# Design review: a minibinder for archaeal ribonuclease P protein component 1

The binder covered an exposed β-strand of archaeal ribonuclease P protein component 1, along with the nonpolar side chains around it. A proline-containing loop and a polar, arginine-bearing stretch completed the surface. All structures and changes in binding described here were predicted computationally, and none was observed experimentally.

Target sequence: MTADILRHELIGLEIEVVTSPNSSLVGIKGKIIDETRNTLRIQGRGKVLTIMKNAIVFRASIGGRIVEIDGSSIMGRPEDRIKK

Starting 93-residue minibinder: HSRLADHLPEAIEAARKQAELAYDGPVEIEVLSRREMTDENGNEVIKLEALIDGKLESNIEIIQDGNTITVNQSWEDEKGNEVVAPHQFTVNQ

Predicted starting complex, target first:
Amino acid sequence: MTADILRHELIGLEIEVVTSPNSSLVGIKGKIIDETRNTLRIQGRGKVLTIMKNAIVFRASIGGRIVEIDGSSIMGRPEDRIKK
Amino acid sequence: HSRLADHLPEAIEAARKQAELAYDGPVEIEVLSRREMTDENGNEVIKLEALIDGKLESNIEIIQDGNTITVNQSWEDEKGNEVVAPHQFTVNQ
């Protein structure tokens, strides 16, 4: 189950931040519009924010399902994650 | 009981390491200014203005709550995008 999600491309997913060391990030909603090795770009309401993957746990809607993803588990290049 | 200032070198190194992850390569951090305060909850806070690799202005807010040190850091990258990279660690005390 978890391995299938880690092999999924994240760009385009609608997400909500659940947990962060910075409580101001909790509850942020948006669409993942880009992914680098260690960051995600989130397009929210009128604002784009780049967040370190290891700084959040977030919910994602994938195929109509809600999945909780620990961003520290997706550190690294997306192409390496998807193939492995 | 430890003070936040005693942990400042570790907090700055943690901030440097997070910036390295964001830039996918080595970075240096130069602290330009330091301000100490107490937040509304009584927690010690140190705010730093810093430069990443001598050019990118970064704001670093370091907060100690008991044994937990939170490092809230942000900067604008070379394209003007805001990058946020909070993290935290614990200290023995």

The binder's fifth strand paired with the target's strand through backbone hydrogen bonds, from binder Glu82 to target Thr50 and from binder Val84 to target Thr50 and Met52. Val84 also rested against target Leu25 and Ile51, while binder Pro86 lay against target Asn22, Leu25 and Ala55. Binder Thr70 and Gln88 met target Pro21, and binder Asn72 met target Asn22. From the binder's first helix, Gln18 and Leu21 hydrogen-bonded to target Asn54 and Asn38, respectively. Binder Asp24, in the following loop, formed a salt bridge with target Arg37.

## 1. E57H

E57H was expected to help, and this candidate became the running best. Neither glutamate nor histidine at this position in the binder's third strand made a lasting contact with the target. Elsewhere, binder Gln18 gained packing against target Met52. Removing a negative charge may have acted indirectly, but the contacts did not establish a cause.

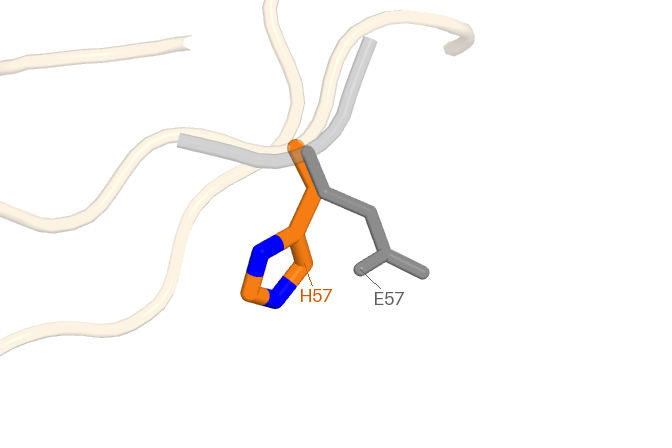
The E57H site, with the old side chain in gray and the new one in orange; target residues, blue in close-ups, are too distant to appear here. The close-ups each come from a single predicted structure, whose polar contacts are dashed; the discussion ignores those that don't recur across predictions.

## 2. E82D

E82D left predicted binding about the same and was not kept. In the binder's fifth strand, the shorter aspartate gave up glutamate's packing against target Leu49 and formed a salt bridge with target Lys47. The backbone hydrogen bond to target Thr50 survived. With the strands still paired, the two side-chain interactions may have been of similar value.

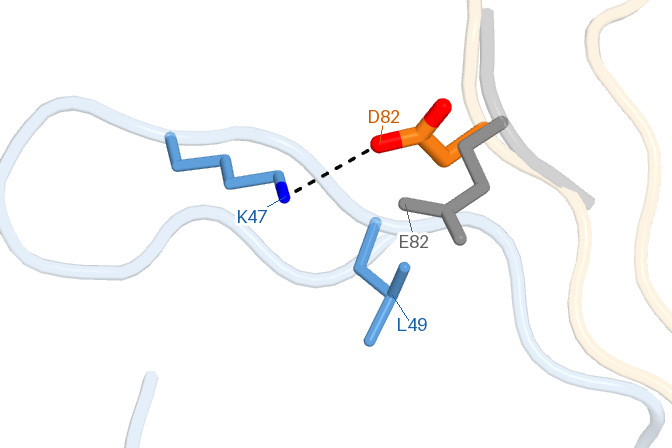
E82D beside target Lys47 and Leu49.

## 3. K47R and N81D

Together, K47R and N81D were expected neither to help nor to hurt, so the running best stood. Binder position 47, in the second strand, did not engage the target with either side chain. In the fifth strand, Asn81 had only grazed target Arg41 and Thr50, whereas Asp81 formed a salt bridge with Arg41.

Binder Lys79 also came close to that arginine, and repulsion between them may have offset the gain. Meanwhile, binder Pro86 picked up target Pro21, and binder Gln18 lost its packing against target Met52.

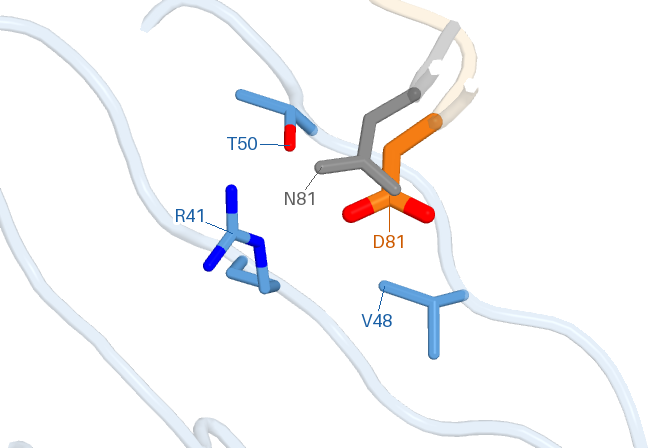
N81D with target Arg41, Val48 and Thr50.

## 4. Q64M, K79R, N81D and H87K

Combining Q64M, K79R, N81D and H87K gave a better predicted binder, and all four were carried forward. Binder Asp81 again replaced asparagine's faint contacts with a salt bridge to target Arg41, and this time also lay against target Val48. In the adjoining binder loop, Lys79 had made no stable contact, but Arg79 packed against target Arg41. The flat guanidinium groups of arginines can stack despite their shared charge, which may have made this pairing acceptable.

Binder position 64, in the third strand, stayed out of the interface, and position 87, in the sixth, brushed target Pro21 both before and after. Binder Gln18 lost its packing against target Met52. The contacts around Arg41 offered the likeliest explanation, although no single mutation could be credited.

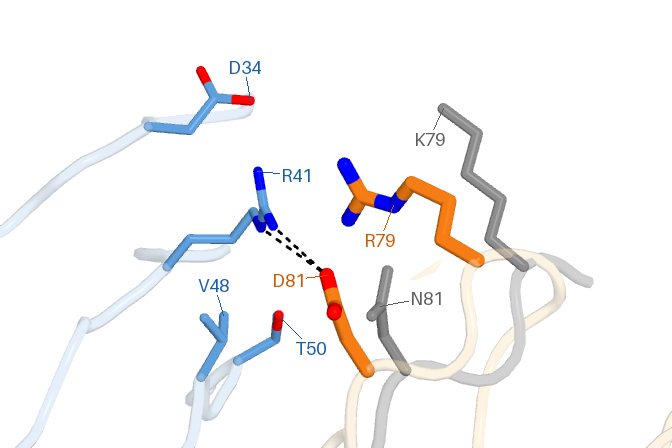
N81D and K79R among target Asp34, Arg41, Val48 and Thr50.

## 5. A14V and N92P

The pair A14V and N92P was expected to help and joined the running best. Neither site, in the binder's first helix and terminal loop respectively, held a contact with the target before or after. Binder Val84, however, gained packing against target Ile51, a contact also seen in the starting design. Valine adds nonpolar bulk and proline restricts the backbone, so an effect through the binder's own fold was plausible, but their contributions were not separated.

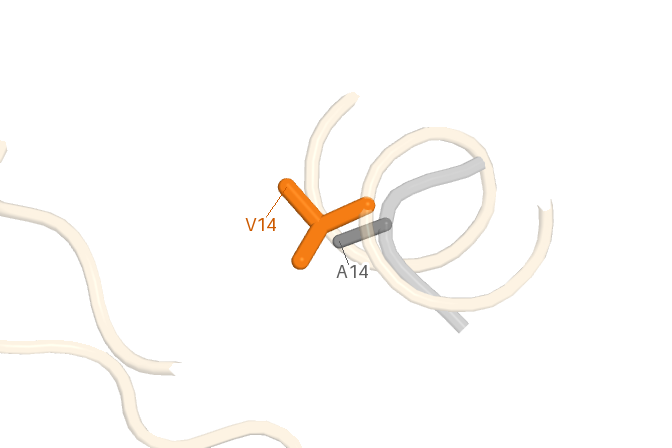
A14V, with no target residue near enough to draw.

## 6. E28T and K47R

Predicted binding was essentially unchanged by E28T and K47R, and neither was retained. Binder position 28 lay in a loop and position 47 in the second strand. Old and new side chains alike lacked sustained contact with the target, consistent with the neutral result.

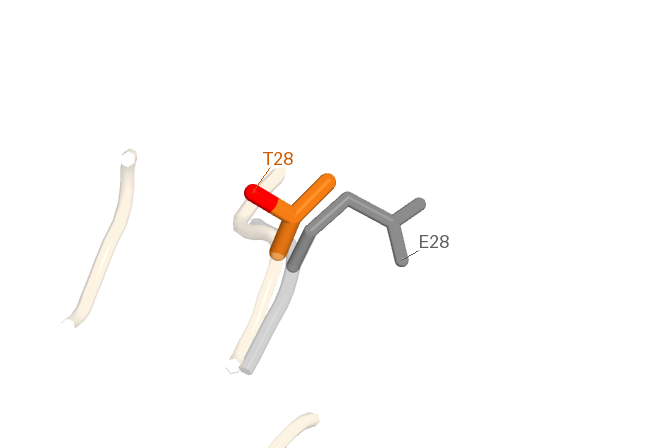
E28T, with no target residue in close range.

## 7. P86E

P86E produced a far poorer predicted binder and was discarded. Binder Pro86, in the loop after the pairing strand, had nestled among target Pro21, Asn22, Leu25 and Ala55. With glutamate there, the binder could not be placed reliably on the target, so no new contacts could be assigned. Proline's compact ring probably suited this largely nonpolar patch while holding the loop in shape. Glutamate would loosen the backbone and bring a charge that is costly to bury.

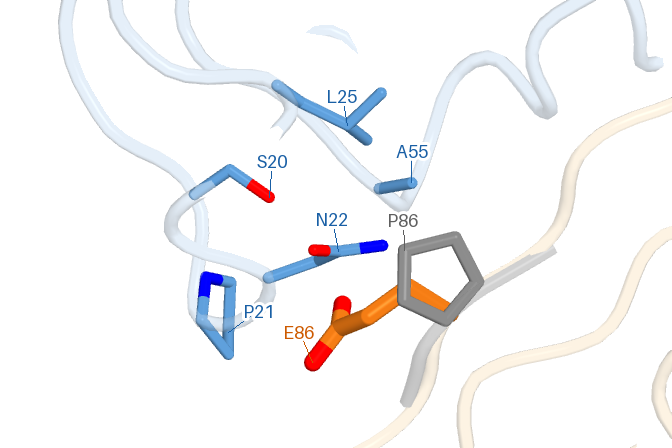
P86E with target Ser20, Pro21, Asn22, Leu25 and Ala55.

## 8. T70D and R79Q

T70D with R79Q was expected to hurt greatly, leaving the running best in place. In the binder's fourth strand, Thr70 had rested against target Pro21, which Asp70 scarcely reached. Binder Gln79 lost the contact that arginine had made with target Arg41, and binder Asp81 came away from target Val48.

A carboxylate is a poor partner for a proline ring, and glutamine lacks arginine's reach and broad, flat end. Either mutation, or both, could have caused the decline.

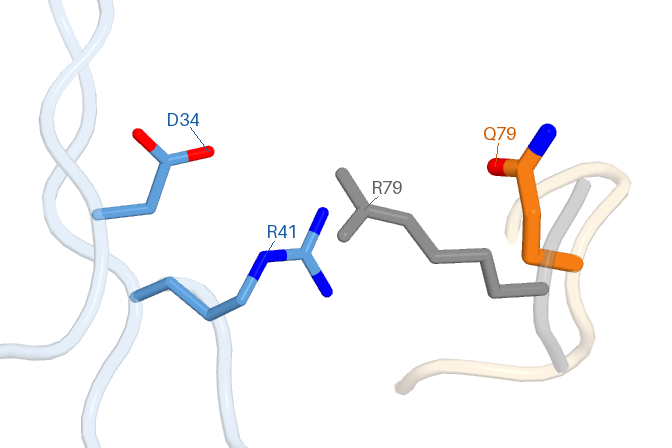
R79Q near target Asp34 and Arg41.

## 9. I29L

The I29L candidate was a comparable predicted binder and was not adopted. Neither isomer engaged the target from this site in the binder's first strand. Binder Asp81 again lost its packing against target Val48, which suggested that this contact mattered little by itself.

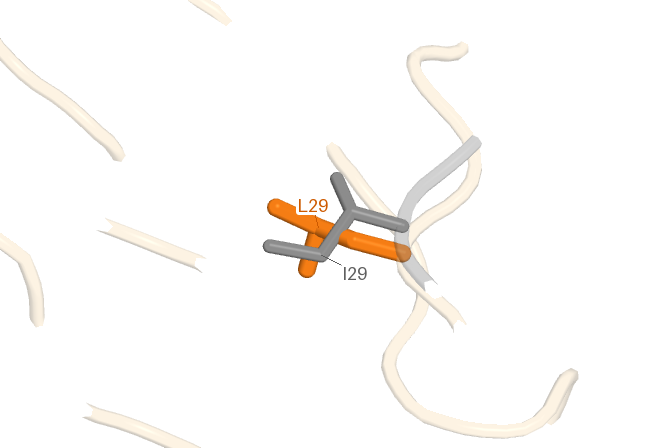
I29L, with the target too distant to be shown.

## 10. N59K

N59K made no appreciable difference to predicted binding and was set aside. It added a positive charge to the binder's third strand, but lysine, like the asparagine before it, found no consistent partner on the target.

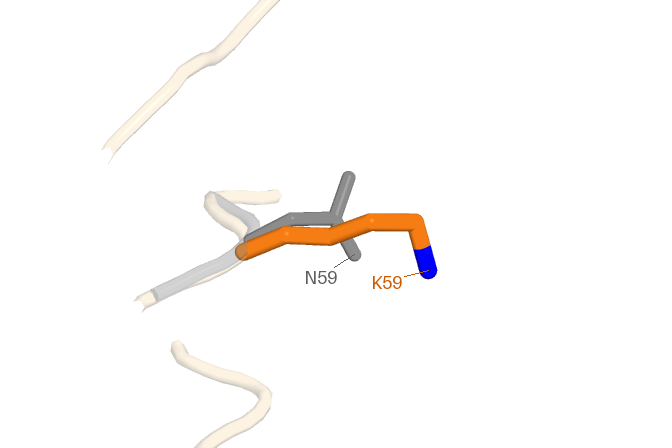
N59K, without any target residue close enough to display.

## 11. L21F, A22N, R79A and E82D

A much poorer predicted binder resulted from L21F, A22N, R79A and E82D, and none was kept. In the binder's first helix, Phe21 preserved leucine's backbone hydrogen bond to target Asn38 and its packing against Met52, and also reached target Met75. Binder position 22 exchanged glancing contacts with target Thr39 and Met52 for an equally faint one with Asn38.

The clearer losses lay in and beside the pairing strand. Binder Ala79 no longer met target Arg41, and binder Asp81 left target Val48. Binder Asp82 lost both the packing against target Leu49 and the backbone bond to target Thr50. Because E82D alone had been tolerated on an earlier running best, the weakened pairing probably depended on the surrounding changes. Removal of Arg79 was shared with candidate 8, making it a suspect without isolating it.

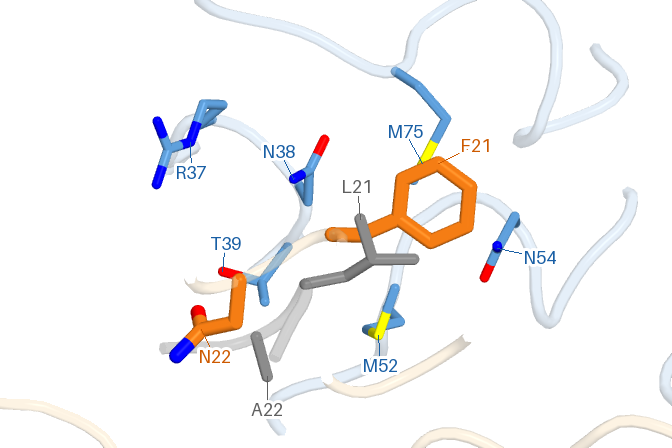
L21F and A22N with target Arg37, Asn38, Thr39, Met52, Asn54 and Met75.

## 12. S2K and K47R

No real change in binding was predicted for S2K with K47R, and the running best stayed. The binder's opening loop gained a positive charge and its second strand swapped one basic residue for another. Neither position had a persistent target contact before or after.

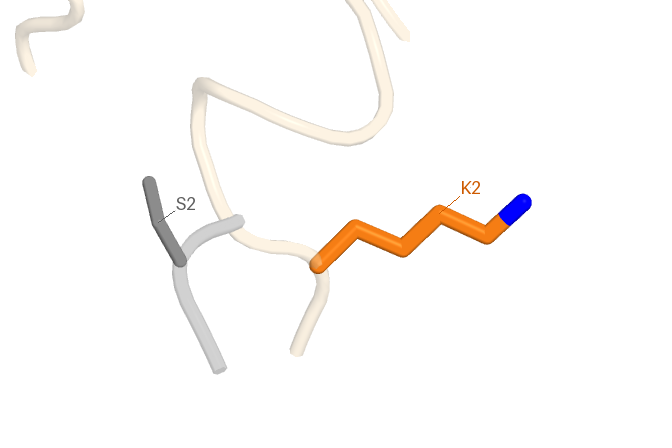
S2K, with the old binder superimposed on the new pose and no target residue near enough to show.

## 13. K47R

On its own, K47R was expected to be neutral, and it was not carried forward. Arginine preserved the charge in the binder's second strand and, like lysine, stayed clear of the interface. This agreed with the earlier pairs containing the mutation.

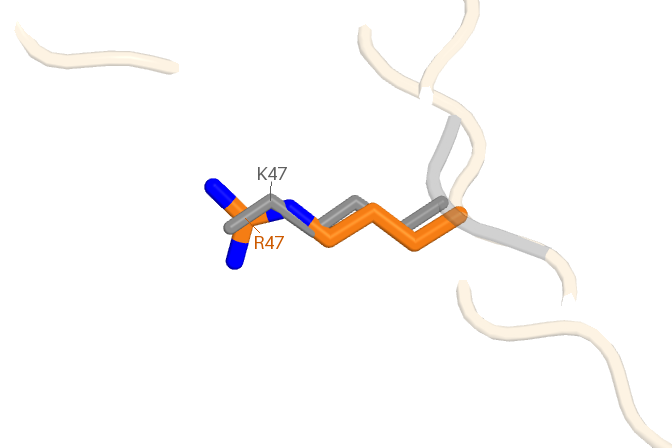
Binder mutation K47R, with no target residue within drawing distance.

## 14. E40K and K47R

With E40K and K47R, predicted binding stayed level with the running best, which was retained. E40K reversed a charge in a binder loop, yet neither mutated site made or lost a target contact. Extra positive charge away from the interface appeared to offer little.

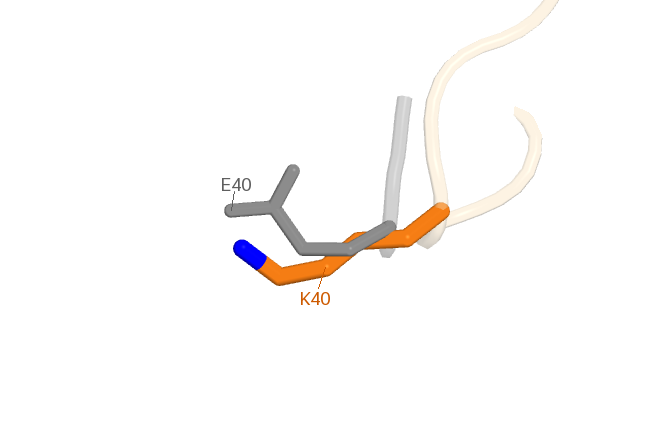
E40K, too far from the target for any of its residues to appear.

## 15. D24Q, T70F, N72Q and A85Y

The set D24Q, T70F, N72Q and A85Y was expected to hurt severely and was dropped. The binder adopted a different pose, and its loop residue 24 lost the salt bridge to target Arg37. In the binder's fourth strand, position 70 moved from target Pro21 to Arg7. Position 72 left target Asn22 to hydrogen-bond with the backbone of target Thr2 and lie against Ala3 and Ile5. Binder loop residue 85 moved from target Met52 to Glu68.

Removing a charge pair while enlarging three interface side chains probably spoiled the original fit, though the blame could not be divided. The new contacts belonged to the altered pose and did not make up for those lost.

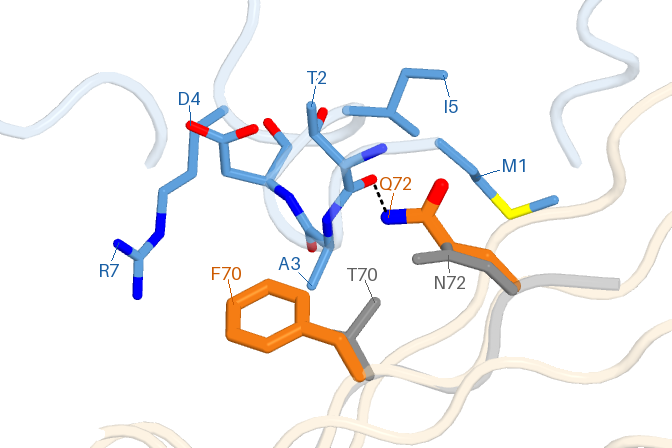
N72Q and T70F with target Met1, Thr2, Ala3, Asp4, Ile5 and Arg7, the old binder overlaid on the new pose.

## 16. R35E

R35E yielded neither a better nor a poorer predicted binder and was left out. This charge reversal in the binder's first strand involved no lasting target contact with either side chain, which probably explained its tolerance.

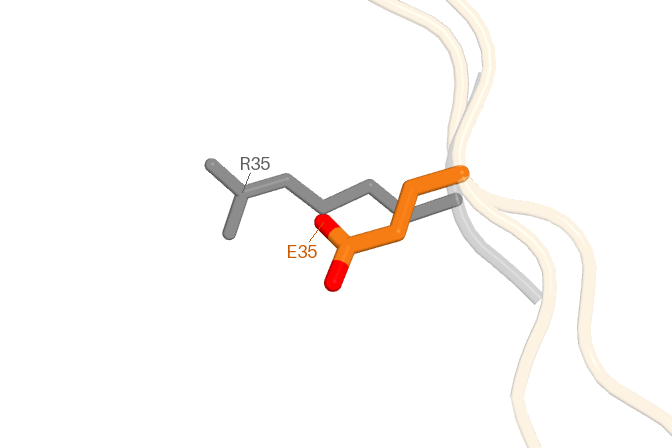
R35E, with no target residue close enough to include.

## 17. L21M

L21M was expected to leave binding much as it was, so leucine remained. In the binder's first helix, methionine kept the backbone hydrogen bond to target Asn38 and the packing against target Met52, and added packing against Asn38. A flexible nonpolar side chain apparently served as well as a branched one.

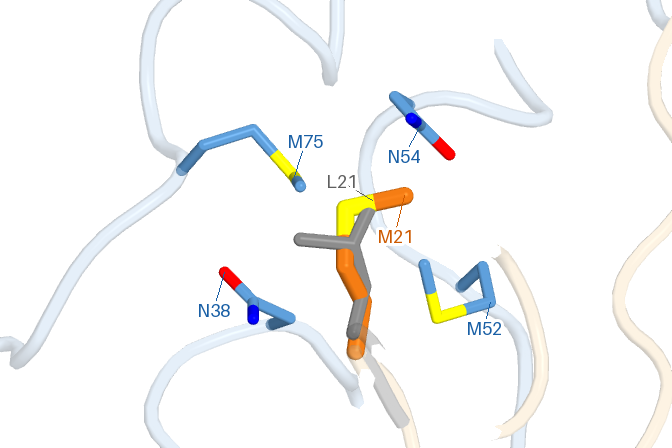
L21M beside target Asn38, Met52, Asn54 and Met75.

## The final design

Candidate 5 was the best overall, carrying A14V, E57H, Q64M, K79R, N81D, H87K and N92P. It was a far better predicted binder than the starting design, and its interface was modelled with confidence.

Final sequence: HSRLADHLPEAIEVARKQAELAYDGPVEIEVLSRREMTDENGNEVIKLEALIDGKLHSNIEIIMDGNTITVNQSWEDERGDEVVAPKQFTVPQ

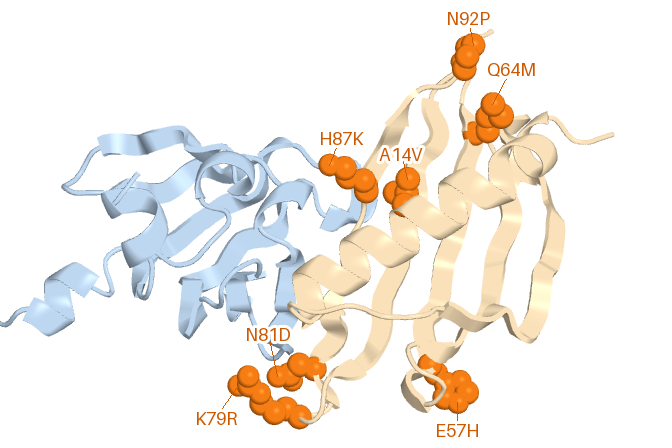
The whole final complex, with the target in pale blue, the binder in pale orange and side chains that differ from the start as orange spheres.

## What the predictions favored

The favored designs paired binder residues 82 to 84 with the target backbone at Thr50 and Met52, and surrounded that pairing with compact nonpolar side chains. Binder Val84 covered target Leu25, Leu49 and Ile51, binder Ala85 met target Met52, and binder Pro86 fitted among target Pro21, Asn22, Leu25 and Ala55. Of these, proline had the most direct support, since replacing it alone with glutamate caused a large predicted loss.

Around this core, the predictions favored keeping modest, uncharged side chains at binder positions 70 and 72, leucine or methionine at 21, and the hydrogen bond from binder Gln18 to target Asn54. Target Arg37 and Arg41 were matched by binder Asp24 and Asp81. The latter accompanied a gain only in a combination that included Arg79, so those two residues were best retained together.

The predictions argued against acidic residues facing the target's Pro21 patch, combinations that removed Arg79 or weakened strand pairing, and enlarging several interface side chains at once. Mutations outside the interface were mostly neutral, although E57H and the A14V and N92P pair were expected to help without contacting the target themselves.